The binder, a nanobody, covers a patch of the Actinomycetota UPF0102 protein E6G45_07550 that takes in a helical stretch, the loop and strand following it, and a neighboring turn. All structures and binding effects described here are computed predictions rather than measurements.

Target sequence: MSAKKKQPPGSPPSRASTRAIGSRAERRVLWHYRLRGYRILGANVWIGGYELDLVVRRGGTLVFCEVKAKGGRDRGDPLEMVSPEKQRRLRRAAEAWLAANLEHAGLDVRFDVLALREGRLERVPL

Starting nanobody: QVQLQESGGGLVQAGGSLRLSCAASGRTSSIQPVGWFRQAPGKEREFVATVYLKLGITVYADFVKGRFTLSRDNAKNMVYLQMNSLKPEDTAVYYCGARLPGLPENDNGGYDYWGQGTQVTVSS

Predicted complex (target, then binder):
């Protein structure tokens, strides 16, 4: 059993699984990237006091992707903007991830927030 | 179309400090990231630190352990590496590297442009 339930930010970590994909929204976003030629480097990774939903790479671009859906970790509208506090935690997690994965530290880095709403993926502004 | 020039190296006693500079010129407005590497004689090039200027992300190798700090002066297109508590094993040629967004994957750790290096020698 490789699937794991997502953990809220700030929860005490269980032993992280980089392979765990728990929600339909996460699976949909995972396939969004796979179909566009990205490799999945991590899923639901606990690091830096925060969970990174997906870490993916295509060529010289590394993407940290946050996945939002109705009924997910965020209880509000999945299209709401990411709070400044959550943005700071995401940056800290990305720093920690890169420090543990130095072969990627020279790549272009992008943050994506993708929301699944009514069967469609939409980009949420940061 | 980007040129990088390191400076600030030299000879220093163990426990001392140096500040390295990486000056960027040419089409610099799109540079991300800027990083430091080092290479001692007979060893492979080793990652030291990188900064993603627009994202506010800084990454350090484990051996740095808070002894080195990246900073920047965007108006001058300068990135600095402040090196404190220097040890003889920090002796190496230090290189800065930079990447422009959108370039394809390369075999140089992602960096497309490199300076010529500056020597740091730490005596015991």
């Amino acid at each position: 059993m490789s699937a794991k339930k997502k953990q809220p930010p700030g929860s005490p970590p269980s032993r992280a699984s980089t392979r765990a994909i728990g929600s339909r929204a996460e699976r949909r976003v995972l396939w969004h990237y796979r179909l566009r030629g990205y490799r999945i480097l991590g899923a639901n990774v606990w690091i830096g006091g925060y969970e990174l939903d997906l870490v993916v790479r295509r060529g010289g671009t590394l993407v940290f992707c946050e996945v939002k859906a109705k009924g997910g970790r965020d209880r509000g509208d999945p299209l709401e903007m990411v709070s400044p506090e959550k943005q700071r935690r995401l940056r800290r997690a990305a720093e920690a991830w890169l420090a543990a994965n130095l072969e990627h530290a020279g790549l272009d880095v992008r943050f994506d927030v993708l929301a699944l709403r009514e069967g469609r993926l939409e980009r949420v502004p940061l | 179309q980007v040129q990088l020039q390191e400076s600030g190296g030299g000879l220093v006693q163990a426990g001392g400090s140096l500040r390295l500079s990486c000056a960027a010129s040419g089409r610099t407005s799109s540079i991300q990231p800027v990083g430091w590497f080092r290479q001692a004689p007979g060893k492979e090039r080793e990652f030291v630190a990188t900064v993603y200027l627009k994202l506010g992300i800084t990454v350090y190798a484990d051996f740095v352990k808070g002894r080195f700090t990246l900073s920047r002066d965007n108006a001058k297109n300068m990135v600095y590496l402040q090196m404190n508590s220097l040890k003889p094993e920090d002796t190496a040629v230090y290189y800065c590297g930079a990447r422009l967004p959108g370039l394809p994957e390369n075999d140089n750790g992602g960096y497309d442009y490199w300076g010529q290096g500056t020597q740091v020698t730490v005596s015991s």

Residues are numbered sequentially along each chain, not by an antibody scheme. Every edit is made in the binder, and each mutant is compared with the running best, initially the starting nanobody.

What happens with tryptophan in place of Thr50 and methionine in place of Leu55, both in CDR2?

The mutant is predicted to bind much more weakly and is dropped. Thr50 only grazes the target's Ala105, while Leu55 rests against its hydrophobic Val109 and Phe111. The mutant has no reliable docked structure; tryptophan may be too bulky, but neither edit is tested alone.

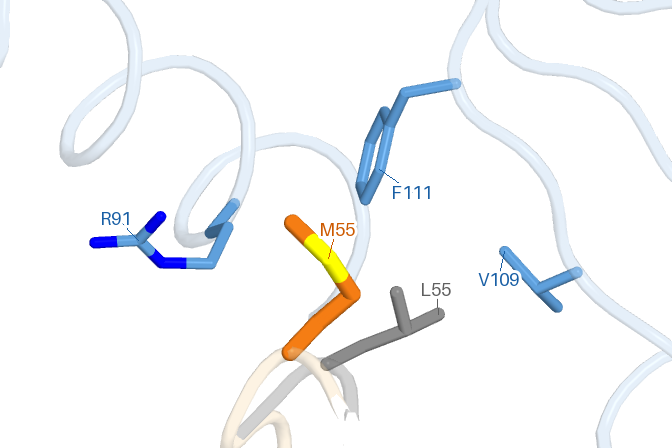
Methionine in place of Leu55, overlaid on the earlier pose near target Arg91, Val109 and Phe111, with the old side chain gray, the new orange and target residues blue. Each close-up shows one of several predicted models, with close polar atoms joined by dashes; some don't hold up in repeat predictions, and the text doesn't count them.

How about leucine in place of Ile57 in CDR2, with glycine in place of Arg99 in CDR3?

Predicted binding is much weaker, so neither is kept. Leucine retains isoleucine's contacts with target Glu95 and Phe111 and adds Arg91. Glycine gives up arginine's salt bridge to target Asp108, hydrogen bond to the Gly60 backbone and packing against Leu107. That loss probably outweighs the few contacts gained elsewhere.

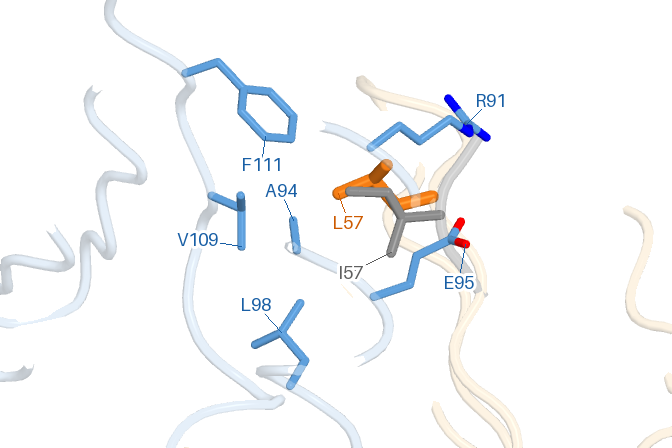
Leucine in place of Ile57, near target Arg91, Glu95 and Phe111.

What follows from lysine in place of Pro101 and valine in place of Glu105, both in CDR3?

This mutant is predicted to bind more tightly and becomes the running best. Lysine lies against target Asp108, which proline only brushes, and its positive charge may suit that acid. Valine forfeits glutamate's salt bridge to target Arg57 and sits loosely near Leu107. Either edit, or both, could supply the gain.

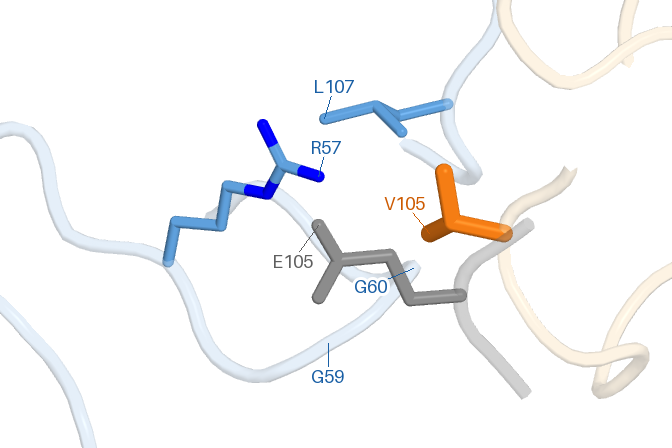
Valine in place of Glu105, near target Arg57, Gly59, Gly60 and Leu107.

What does tyrosine in place of Pro33 do in CDR1?

It is predicted to weaken binding greatly and is discarded. Proline sits against target Gly106. Tyrosine reaches Leu107 too, but the nanobody shifts and its Tyr52 loses a hydrogen bond to the target's Ala105 backbone. The ring seems too large to fit without disturbing its neighbors.

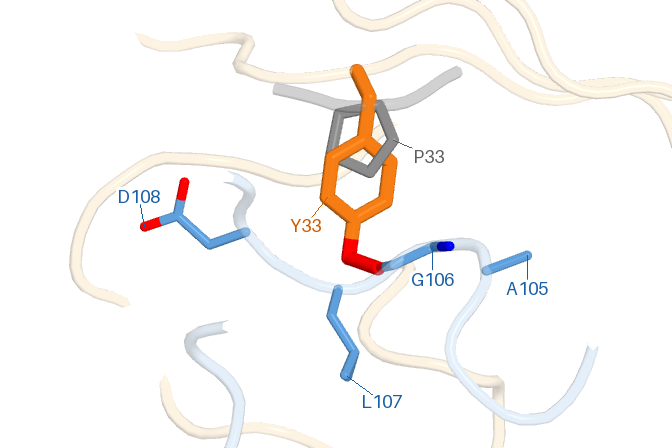
Tyrosine in place of Pro33, near target Gly106 and Leu107.

And glutamate in place of Thr58, in CDR2?

Predicted binding stays about the same, as does the running best. Both residues hydrogen-bond to target Glu95 through their own backbone, which likely explains why the side chain matters little.

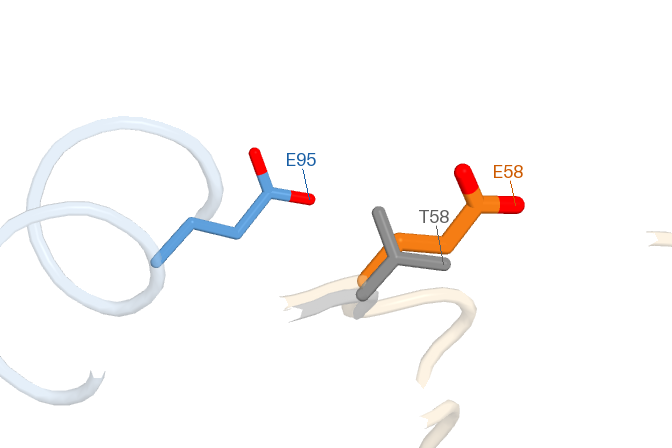
Glutamate in place of Thr58, beside target Glu95.

How does CDR2 respond to leucine in place of Gly56 and serine in place of Thr58?

The mutant is predicted to bind about as tightly and is not adopted. Serine preserves the backbone bond to target Glu95. Glycine skims that same residue, and leucine only skims it and Arg91, apparently burying little of its hydrophobic surface.

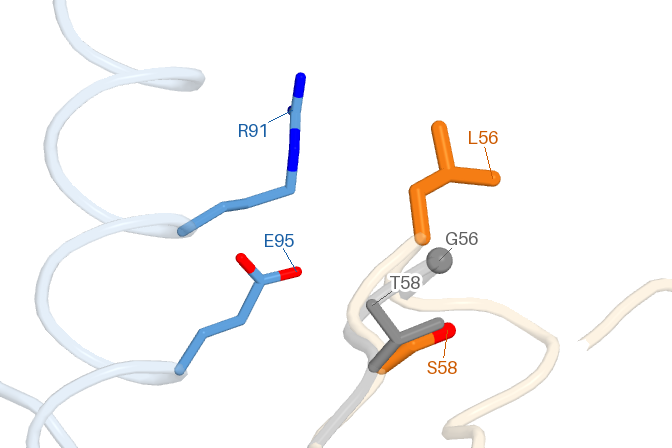
Leucine in place of Gly56 and serine in place of Thr58, near target Arg91 and Glu95.

What comes of asparagine in place of Gln32 in CDR1 and phenylalanine in place of Val59 in CDR2?

Together they are predicted to bind more weakly and are set aside. The shorter asparagine loses glutamine's packing against target Asp108 and hydrogen bond to the Val109 backbone. Phenylalanine extends valine's contacts with target Leu98 and Ala99 to Glu95, Leu102 and Ala105, while the binder's Lys101 slips off Asp108. Wider contact need not mean a better fit, though the responsible edit is unclear.

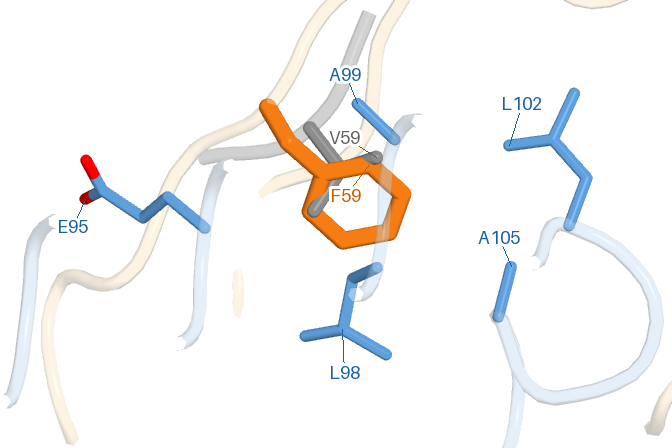
Phenylalanine in place of Val59, near target Glu95, Leu98, Ala99, Leu102 and Ala105.

Suppose CDR3 carries asparagine in place of Arg99 and tyrosine in place of Leu100?

Much weaker binding is predicted, and both are rejected. Short, neutral asparagine loses arginine's salt bridge to target Asp108 and packing against Leu107. Tyrosine finds no lasting partner, whereas leucine grazes Asp108. The nanobody moves, and its Gly102 loses a backbone bond to that aspartate. The missing arginine is again a plausible cause.

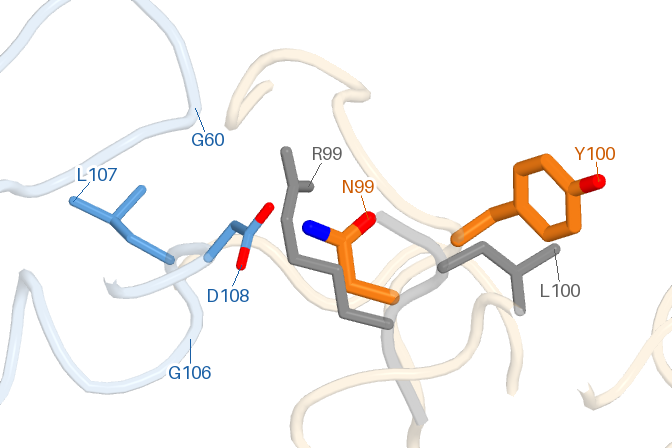
Asparagine in place of Arg99 and tyrosine in place of Leu100, near target Gly106, Leu107 and Asp108.

What about glutamate in place of Gln32, in CDR1?

The mutant is predicted to bind more tightly and takes over as the running best. Glutamate barely reaches target Asp108 and lacks glutamine's hydrogen bond to the Val109 backbone, while the binder's framework Phe47 regains contact with target Ala105. These contacts do not readily explain the gain.

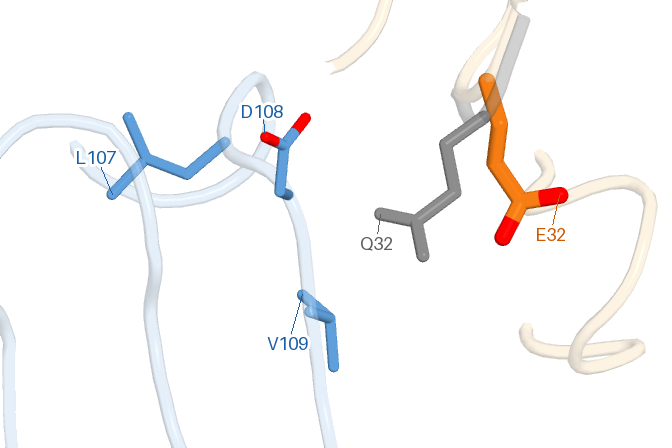
Glutamate in place of Gln32, near target Leu107, Asp108 and Val109.

On this background, what does glutamate in place of Thr58 do?

Predicted binding is essentially unchanged, and threonine stays. The backbone bond from CDR2 to target Glu95 again survives the swap.

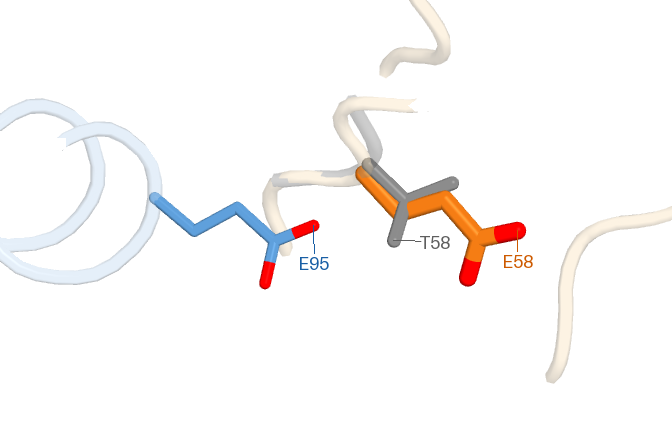
Glutamate in place of Thr58, with target Glu95.

How does a mutant fare with histidine in place of Pro33 in CDR1 and tyrosine in place of Val105 in CDR3?

It is predicted to bind more weakly and is not retained. Histidine keeps proline's contact with target Gly106 and hydrogen-bonds to the Gly106 and Leu107 backbone. Tyrosine adds target Gly60 to valine's contact with Leu107. However, the binder's Arg99 leaves Leu107, and its Tyr111 loses a hydrogen bond to the target's Ala105 backbone. The two rings may crowd out established contacts.

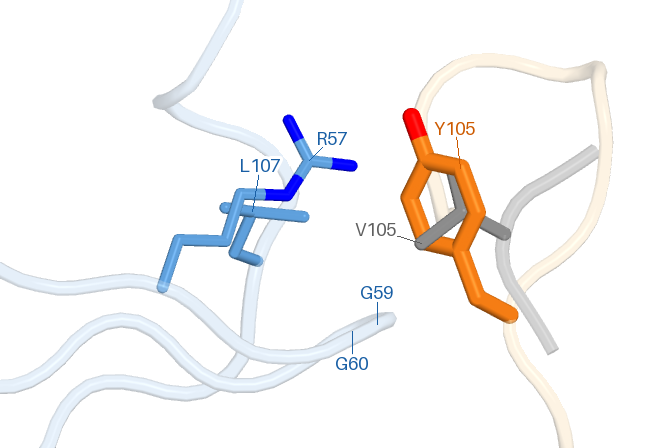
Tyrosine in place of Val105, near target Gly60 and Leu107.

What is the effect of arginine in place of Gly110, in CDR3?

The prediction is weaker binding, so glycine remains. Glycine lightly touches target Gly106, whereas arginine makes no persistent contact. The binder's Phe47 and Arg99 also lose their packing against target Ala105 and Leu107, respectively. Glycine's small size or backbone freedom may help CDR3 settle.

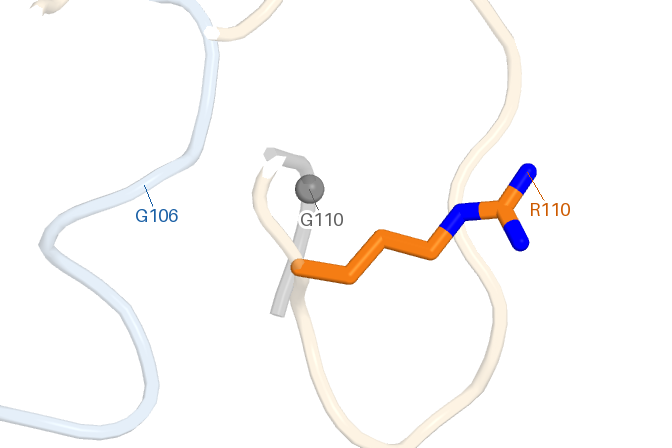
Arginine in place of Gly110, near target Gly106.

What results from alanine in place of Tyr52 in CDR2 and leucine in place of Val105 in CDR3?

The mutant is predicted to bind far more weakly and is abandoned. Tyr52 hydrogen-bonds to the backbone of target Ala105 and Leu107 and leans on Val109, while Val105 touches Leu107. No trustworthy pose emerges for the mutant. Removing tyrosine's ring and hydroxyl seems likelier to be responsible than slightly enlarging valine.

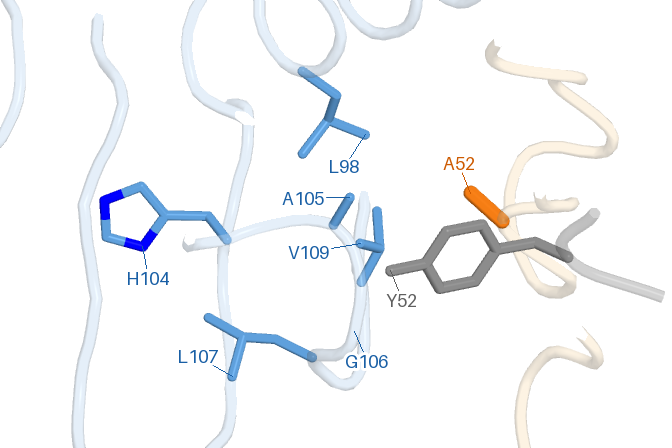
Alanine in place of Tyr52, overlaid on the earlier pose near target Ala105, Leu107 and Val109.

What does leucine in place of Ile57 do by itself?

It leaves predicted binding about level and is not carried forward. Both CDR2 side chains meet target Arg91, Glu95 and Phe111, and small contact gains elsewhere make no clear difference. This suggests that losing Arg99 drove the earlier decline when the two edits were paired.

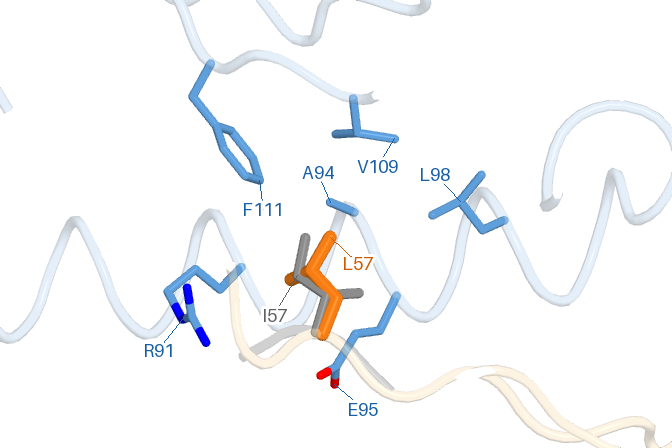
Leucine in place of Ile57, beside target Arg91, Glu95 and Phe111.

How about asparagine in place of Gly56 in CDR2 and serine in place of Asp107 in CDR3?

Tighter binding is predicted, making this the running best. Glycine brushes target Glu95, and asparagine only brushes Glu95 and Arg91. Neither aspartate nor serine holds a contact with the target. The contacts leave the improvement unexplained, and neither edit can be credited alone.

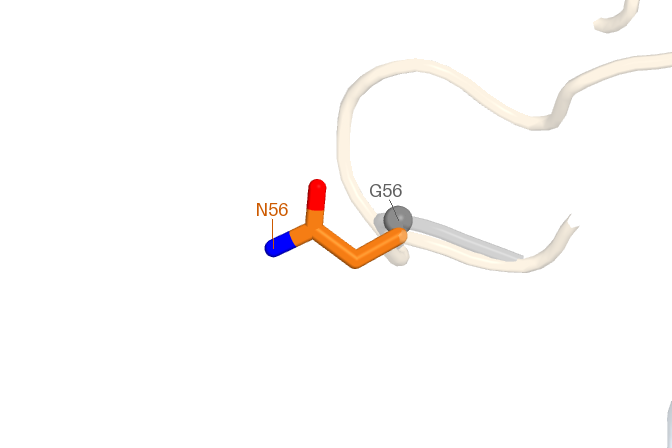
Asparagine in place of Gly56, with no target residue close enough to be drawn.

What happens with lysine in place of Tyr52 in CDR2 and arginine in place of Gly110 in CDR3?

This mutant is predicted to bind much more weakly and is discarded, with no dependable pose. Flexible, charged lysine is probably a poor substitute for a ring that lies against target Leu107 and Val109 while hydrogen-bonding to the nearby backbone. Arginine, replacing the glycine beside target Gly106, is already unfavorable alone, so both edits may contribute.

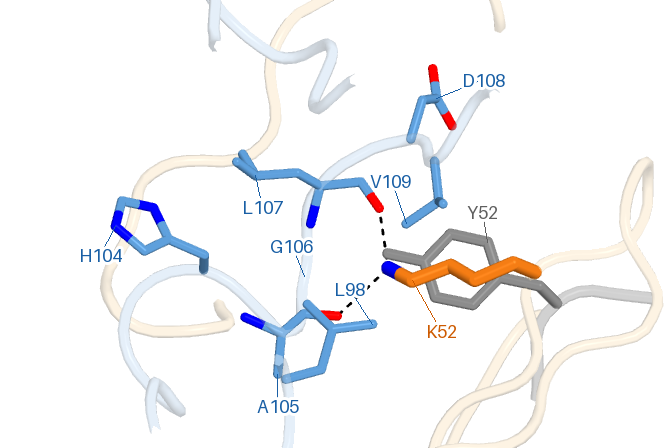
Lysine in place of Tyr52, overlaid near target Ala105, Leu107 and Val109.

And lysine in place of Arg99, in CDR3?

The mutant is predicted to bind more weakly, and arginine stays. Lysine preserves the salt bridge to target Asp108 but lies against Gly106 instead of Leu107. The binder's Lys101 loses contact with Asp108, and its Tyr111 loses the hydrogen bond to target Ala105. Charge alone seems insufficient; arginine's longer reach and flat tip may matter too.

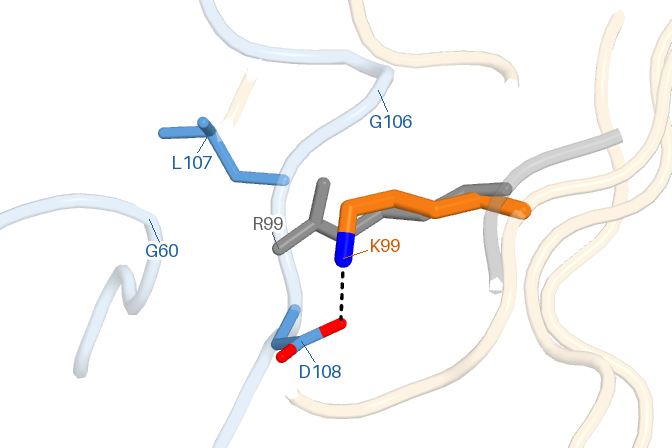
Lysine in place of Arg99, near target Gly106, Leu107 and Asp108.

The best design overall carries glutamate in place of Gln32, asparagine in place of Gly56, lysine in place of Pro101, valine in place of Glu105 and serine in place of Asp107. It is predicted to bind much more tightly than the starting nanobody, with a confidently modelled interface.

Final nanobody: QVQLQESGGGLVQAGGSLRLSCAASGRTSSIEPVGWFRQAPGKEREFVATVYLKLNITVYADFVKGRFTLSRDNAKNMVYLQMNSLKPEDTAVYYCGARLKGLPVNSNGGYDYWGQGTQVTVSS

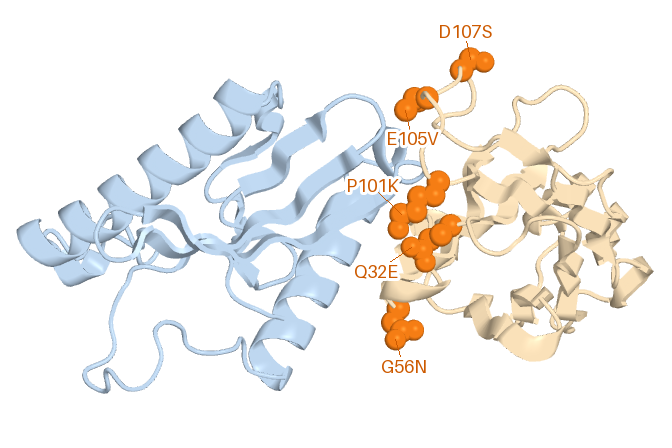
The final complex, with the target pale blue, the binder pale orange and side chains that differ from the start as orange spheres.

The predictions favor a binder that holds the target's stretch from Ala105 to Val109 closely. Binder Tyr52 offers a ring for packing and a hydroxyl for backbone hydrogen bonds, supported by Tyr111. Arg99, preferred even to lysine, pairs with target Asp108, which the binder's Lys101 and Gly102 backbone also contact. The binder's hydrophobic Phe47, Leu55, Ile57 and Val59 cover the adjoining helical and strand surface, including target Leu98, Leu102 and Phe111. Binder position 57 accepts leucine, and position 58, which binds through its backbone, tolerates serine or glutamate.

The predictions also favor glutamate at binder position 32 and the pairs Lys101 with Val105 and Asn56 with Ser107, though the reasons are uncertain. They argue against replacing Tyr52 or Arg99, and against putting bulky side chains in place of the compact Pro33 and Gly110, which face the target's Gly106.